Tuning an antibody against a DUF1850 protein

The target is a DUF1850 domain-containing protein from Alphaproteobacteria: MNVCLLAGVLYTLSWTHSVEKVTWEEDWRVSKGRLVLVEARIQGSGAGMEPGEDAVLKNGFWRWRPKIPPLDRLILTQSYYATDYRLCWLGECHAMSDLAPDAPTVELTACP

The starting antibody Fv, numbered sequentially along each chain, is: VH: QVQLQQPGAELVKPGASVKLSCKASGYDYPNDYLHWVKQRPGHGLEWIGEIWSFSGKTNYNEKIQKKATLTADKSSSTAFMQLSSLTSEDSAVYYCARIYITIDVYVWGAGTTVTVSS VL: DILLTQSPAILSVSPGERVSFSCRASQSVRVLLHWYQQRTNGSPRLLIKYASISESGIPSRFSGSGSGTDFTLSINSVESEDIANYYCQQIYKLPLTFGSGTKLEIK

All structures and binding effects here are computed, and only experiments could confirm them.

What does heavy Y27L/I101L do, given that heavy Y27 rests on target I68 and P69 and heavy I101 on target Y81? Computed binding stays about level, so the starting design remains the incumbent, the best design so far and the base for the next candidate. Heavy L101 still meets target Y81, while heavy L27 only grazes target P69, which suggests that the lost ring is dispensable.

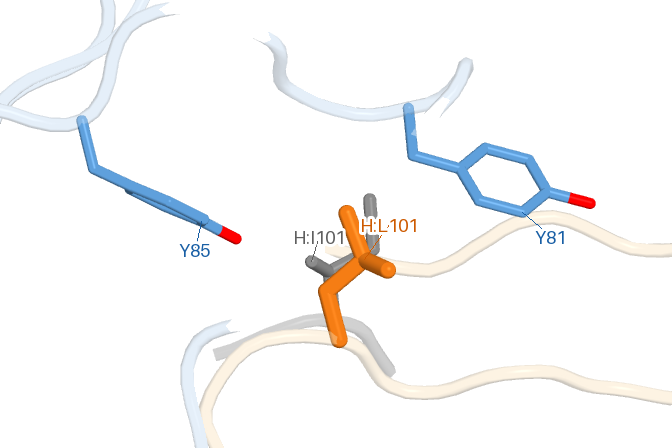
Heavy I101L is shown near target Y81 and Y85, with the old side chain gray, the new one orange and target residues blue. Throughout, dashed lines are the polar contacts of just the one model drawn; only those that persist from model to model count as bonds in the text.

Light R30 only brushes target Q78, so how does light R30Y fare? The modelled interaction gets much weaker, and the change is dropped. The antibody can no longer be placed reliably on the target, a result that the arginine's faint contact does not explain.

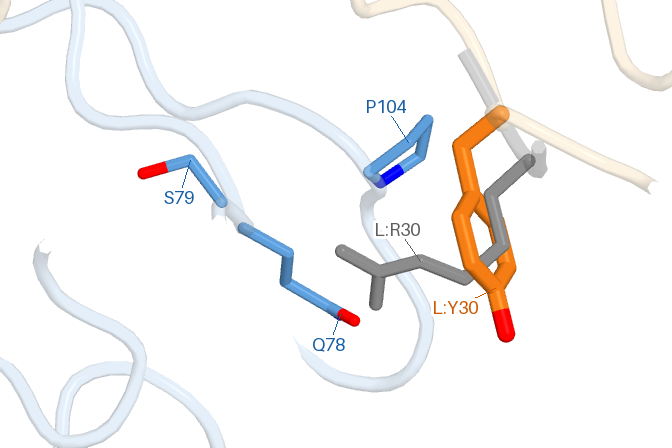
Light R30Y is shown with target Q78, S79 and P104.

What comes of heavy D28E/F54Y/I101D, where heavy D28 skims target P66 and K67, heavy F54 covers target I42, M49, E50 and P51, and heavy I101 meets target Y81? Computed binding hardly moves, and the incumbent stays. Heavy E28 and Y54 form hydrogen bonds to the target backbone, and heavy D104 gains a salt bridge to target R73, but heavy D101 loses hold of the target. Gains and losses may cancel.

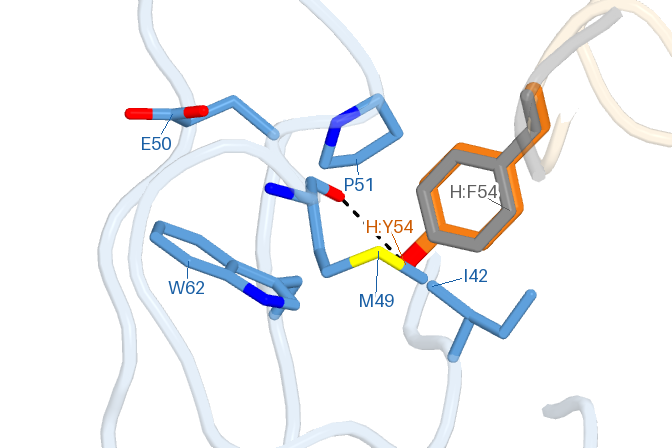
Heavy F54Y appears beside target I42, M49, E50 and P51.

Heavy N59 hydrogen-bonds to target Y80, and light R30 grazes target Q78. What happens when heavy N59Y accompanies light R30Y? Computed binding goes down sharply, and neither change is kept. Again no dependable model of the complex emerges. Light R30Y does this alone, so the candidate says little about heavy N59Y.

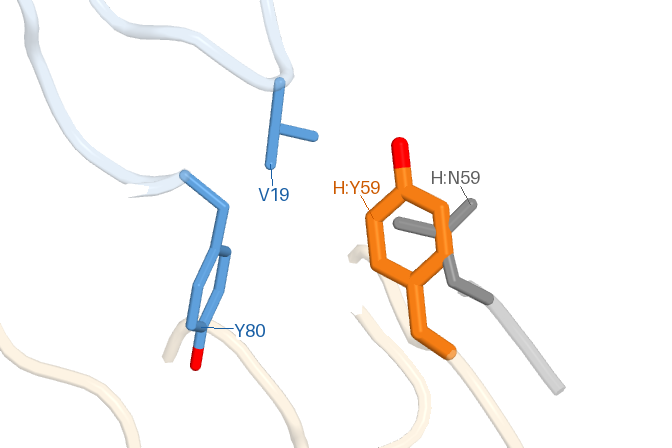
Heavy N59Y is drawn with target V19 and Y80.

How does heavy F54L fare, replacing the ring that lies against target I42, M49, E50 and P51? The modelled interaction is about as strong as before, leaving the incumbent in place. Leucine keeps the contacts with target M49 and P51, so covering this nonpolar part of the patch may be enough.

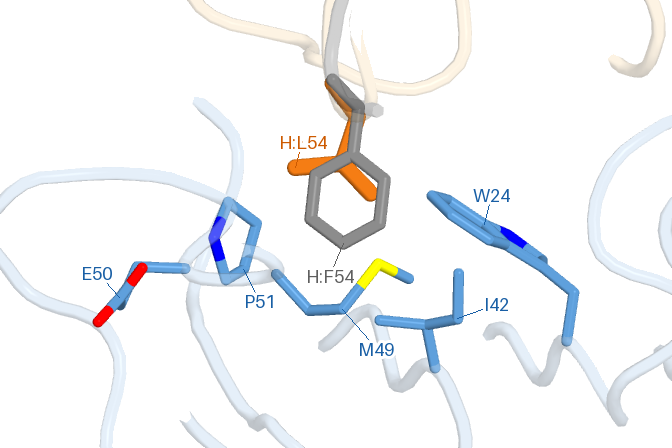
Heavy F54L is shown among target W24, I42, M49, E50 and P51.

Heavy E50 hydrogen-bonds to target Y80, heavy I103 nestles against target W28, I68 and L71, and light L32 lies along target T77, Q78 and S79. What follows from heavy E50M/I103Q with light L32F? The modelled interaction becomes far weaker, and the candidate is discarded. Its position on the target is too uncertain for contacts to be read. A lost hydrogen bond, a polar group in a greasy patch and crowding by the new ring are all possible causes.

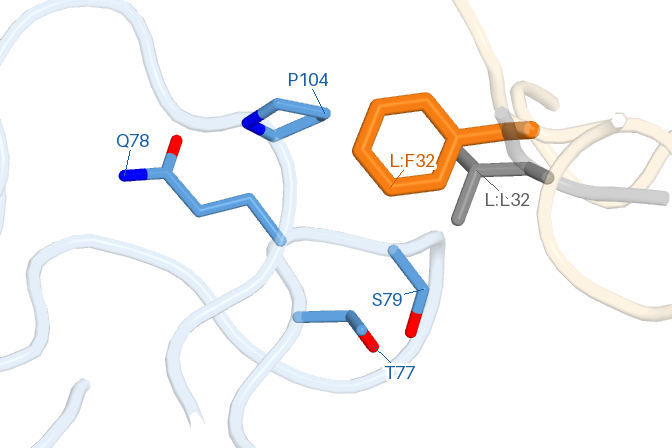
Light L32F appears with target T77, Q78, S79 and P104.

What about heavy W52Y/K57R, where both old residues touch target V19 and E20, and the tryptophan also reaches target H17, W24 and I42? Computed binding goes up, making this the incumbent. Heavy Y52 covers less of the target but hydrogen-bonds to its H17, and heavy R57 adds a salt bridge to target E20. Better polar pairing probably helps, though neither change can be credited separately.

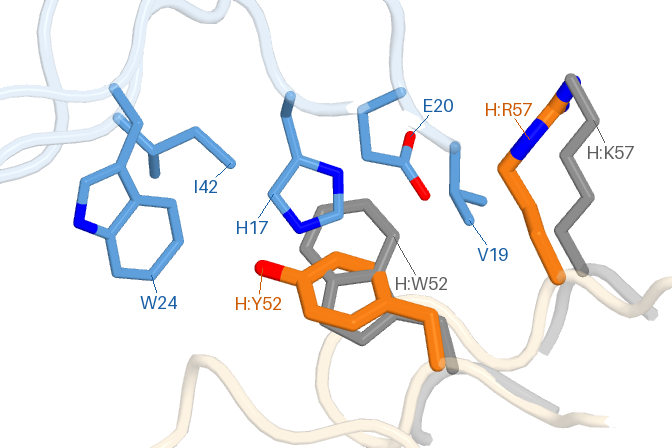
Heavy W52Y/K57R is shown with target H17, V19, E20, W24 and I42.

Heavy Y33 hydrogen-bonds to target H17 and S18 and leans on target H17, V19 and Y81. What does heavy Y33G do? The modelled interaction gets weaker, so tyrosine stays. Glycine makes no lasting contact, and heavy Y52 and N59 lose their hydrogen bonds to the target, although a few contacts form elsewhere. Removing the whole side chain may leave a gap and loosen the loop.

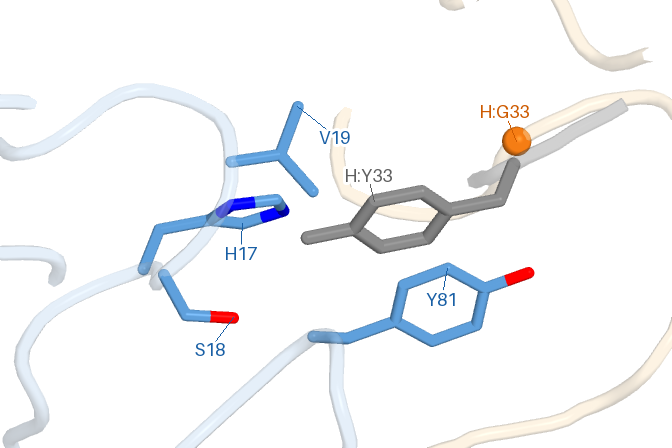
Heavy Y33G is drawn beside target H17, S18, V19 and Y81.

Light L94 sits against target Y80, so what is the effect of light L94P? The modelled interaction gets stronger, and the change joins the incumbent. Proline keeps that contact, while heavy E50 switches its hydrogen bond from target Y80 to Y81 and heavy Y29 and T102 shed some packing. Because proline restricts the backbone, it may steady the loop in a useful shape.

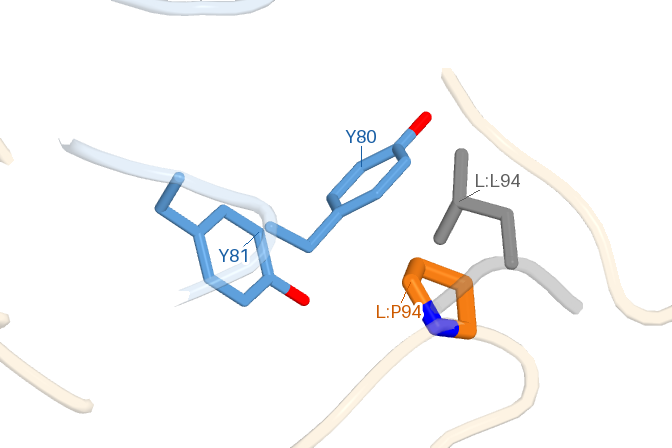
Light L94P appears next to target Y80 and Y81.

How does heavy R57Y with light L32Y fare, when heavy R57 touches target V19 and pairs with target E20, and light L32 meets target T77 and S79? Computed binding goes down steeply, and the incumbent stands. Heavy Y57 retains only target V19, while light Y32 adds packing and a hydrogen bond to the backbone at target Q78. The lost salt bridge is a plausible cause, but the bulkier light residue could also be costly.

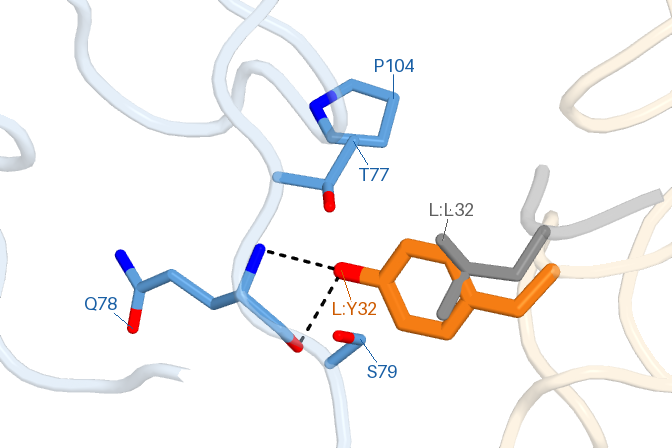
Light L32Y is shown beside target T77, Q78, S79 and P104.

Heavy D32 has no regular target partner, and light Y92 and L96 just skim target Y80 and Y81, respectively. What comes of heavy D32Y with light Y92E/L96F? Computed binding goes up, and all three changes are carried forward. Light F96 now presses against both target tyrosines, whereas heavy Y32 and light E92 engage no more than their predecessors. Aromatic packing is the likeliest explanation, although it is not tested alone.

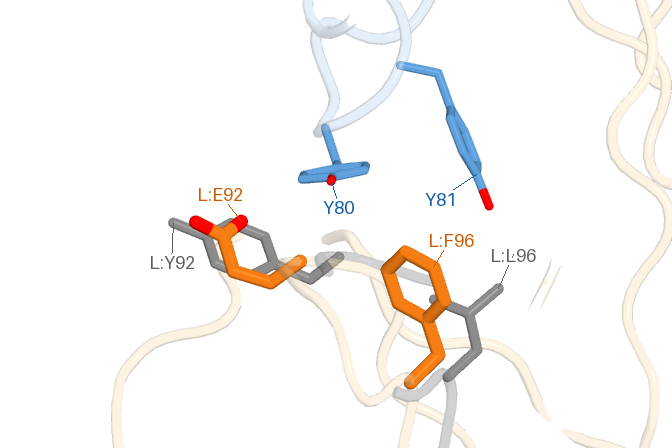
Light Y92E/L96F is drawn with target Y80 and Y81.

Heavy T102 touches target W15, light R30 brushes target Q78 and S79, and light K49 sits near the similarly charged target R73. What does heavy T102K with light R30S/K49N do? The modelled interaction is essentially unchanged, so the incumbent remains. Heavy K102 reaches target L13, W15 and L76 and forms a salt bridge with target E26. Light N49 removes the like-charge pairing, and light S30 falls out of contact. Losses at heavy Y33, Y52 and F54 may offset the gains.

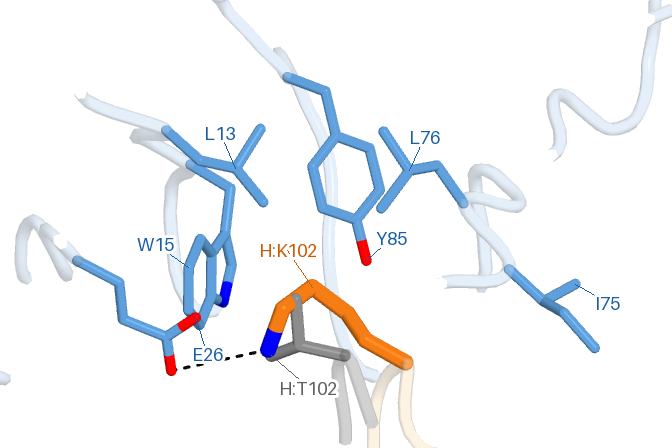
Heavy T102K appears among target L13, W15, E26, I75 and L76.

What happens with heavy Y52S and light I53E, given that heavy Y52 now touches target H17 and E20 and hydrogen-bonds to target W24, while light I53 rests on target I75 and T105? Computed binding goes down, and both changes are set aside. Neither new residue holds a contact. Serine is probably too short and glutamate poorly suited to a largely nonpolar spot, but their shares cannot be separated.

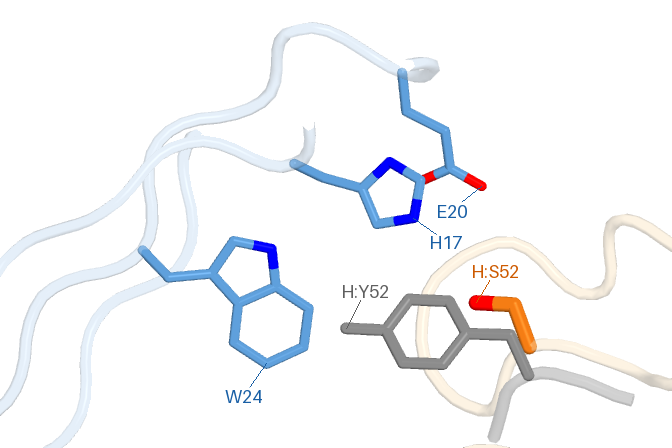
Heavy Y52S is shown with target H17, E20 and W24.

Heavy L34 makes no sustained contact with the target, so how does heavy L34T fare? Computed binding holds about steady, and the incumbent is retained. Threonine also stays clear of the target. The hydrogen bond from heavy Y52 to target W24 disappears, hinting that this bond contributes little.

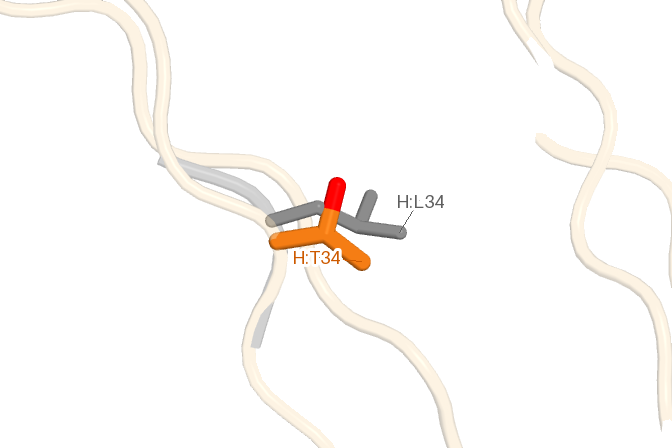
Heavy L34T is shown with no target residue near enough to draw.

Heavy N31 meets target W24, light L32 meets target T77 and S79, and light P94 meets target Y80. What follows from heavy N31D with light L32P/P94R? The modelled interaction gets far weaker, and nothing is kept. Heavy D31 holds its contact and light R94 adds a hydrogen bond to target Y80, but light P32 disengages. That lost packing may matter, as may the new charges or altered loop shapes.

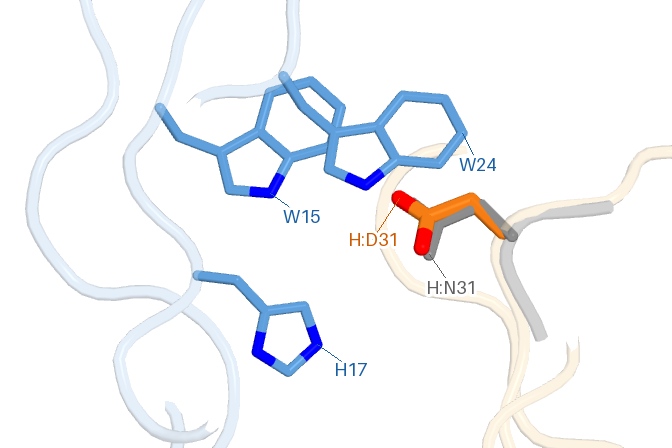
Heavy N31D is drawn near target W15, H17 and W24.

What does heavy T102R with light P94R do, replacing residues that lie on target W15 and Y80, respectively? Computed binding goes down, leaving the incumbent as it is. Heavy R102 spreads over target L13, W15, L74 and Y85 and forms a salt bridge with target E26, and light R94 again hydrogen-bonds to target Y80. Heavy E50, Y52 and R57 each lose contact, however. Fitting in the long charged side chains, or giving up proline, may cost more than the new contacts return.

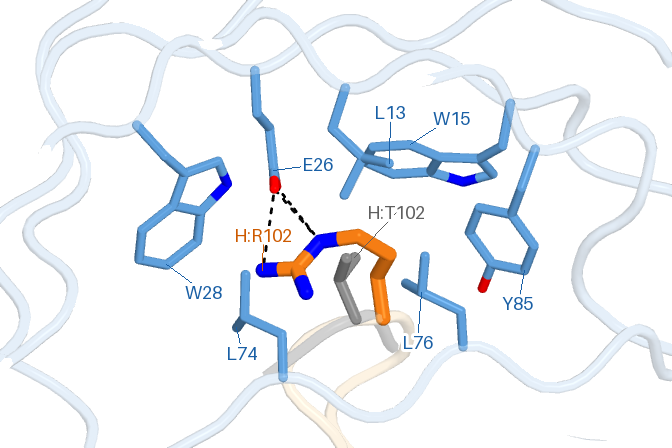
Heavy T102R appears with target L13, W15, E26, L74 and Y85.

How about heavy Y33F/F54I, where heavy Y33 touches target H17 and Y81, hydrogen-bonding to the former, and heavy F54 covers target I42, M49 and P51? The modelled interaction barely shifts, and the incumbent stays. Heavy F33 lies against target H17, V19 and Y81, and heavy I54 against target W24, M49 and P51. Packing seems to suffice at both sites without the tyrosine's hydroxyl or the original phenylalanine's ring.

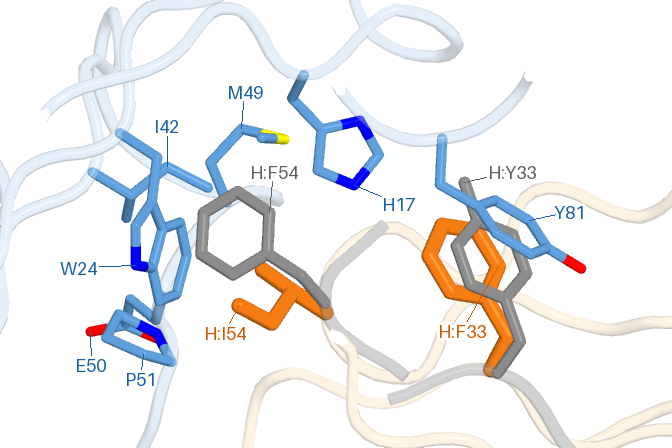
Heavy Y33F/F54I is shown among target H17, W24, M49, P51 and Y81.

Heavy Y27 rests on target I68 and P69, and heavy Y33 on target H17 and Y81. What is the effect of heavy Y27F/Y33A? Computed binding is much the same, so the candidate is not adopted. Heavy F27 keeps both partners, and heavy A33 still reaches target Y81. Glycine's earlier penalty may therefore reflect flexibility or the loss of all contact more than the missing ring, though the surrounding sequence now differs.

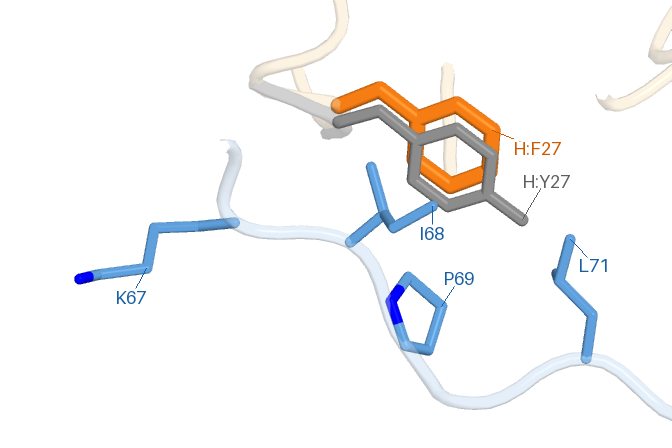
Heavy Y27F is drawn beside target K67, I68, P69 and L71.

The best design carries heavy D32Y/W52Y/K57R and light Y92E/L94P/L96F, and its modelled interaction is far stronger than that of the start: VH: QVQLQQPGAELVKPGASVKLSCKASGYDYPNYYLHWVKQRPGHGLEWIGEIYSFSGRTNYNEKIQKKATLTADKSSSTAFMQLSSLTSEDSAVYYCARIYITIDVYVWGAGTTVTVSS VL: DILLTQSPAILSVSPGERVSFSCRASQSVRVLLHWYQQRTNGSPRLLIKYASISESGIPSRFSGSGSGTDFTLSINSVESEDIANYYCQQIEKPPFTFGSGTKLEIK

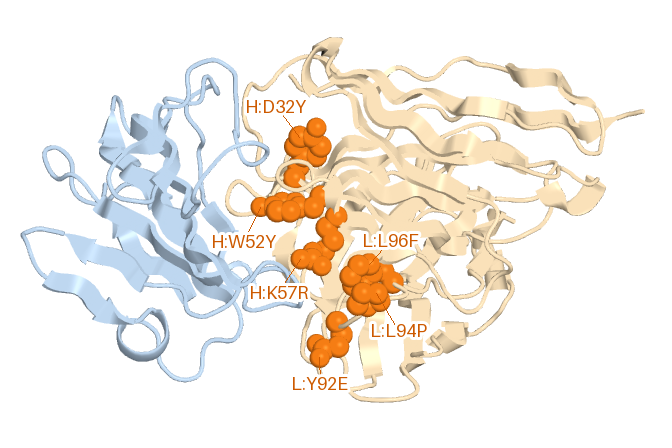
The whole final complex shows the target in pale blue and the binder in pale orange, with side chains that differ from the start as orange spheres.

The predictions favor a binder that fits two areas of the target closely. Around target H17, V19 and E20, they favor tyrosine at heavy 52 together with arginine at heavy 57, which combine packing with hydrogen bonding and charge pairing. Around target Y80 and Y81, they favor proline at light 94 and probably phenylalanine at light 96, with heavy H35 and E50 supplying hydrogen bonds. Of the adopted changes, only light L94P is tested alone.

Elsewhere the predictions allow some latitude. Heavy 27 and 54 accept aromatic or branched nonpolar side chains, and heavy 33 accepts tyrosine, phenylalanine or alanine, each touching target Y81. Heavy I103 and light I53 cover nonpolar surfaces and seem best left nonpolar.

Computed binding argues most directly against tyrosine at light 30 and glycine at heavy 33. With less certainty, because the changes come in groups, it also argues against replacing light L32, shrinking heavy 52 to serine, giving up the salt bridge at heavy 57 and placing arginine at light 94. Long basic residues at heavy 102 add contacts without a predicted gain in either candidate, so a new contact should be weighed against what the rest of the interface loses.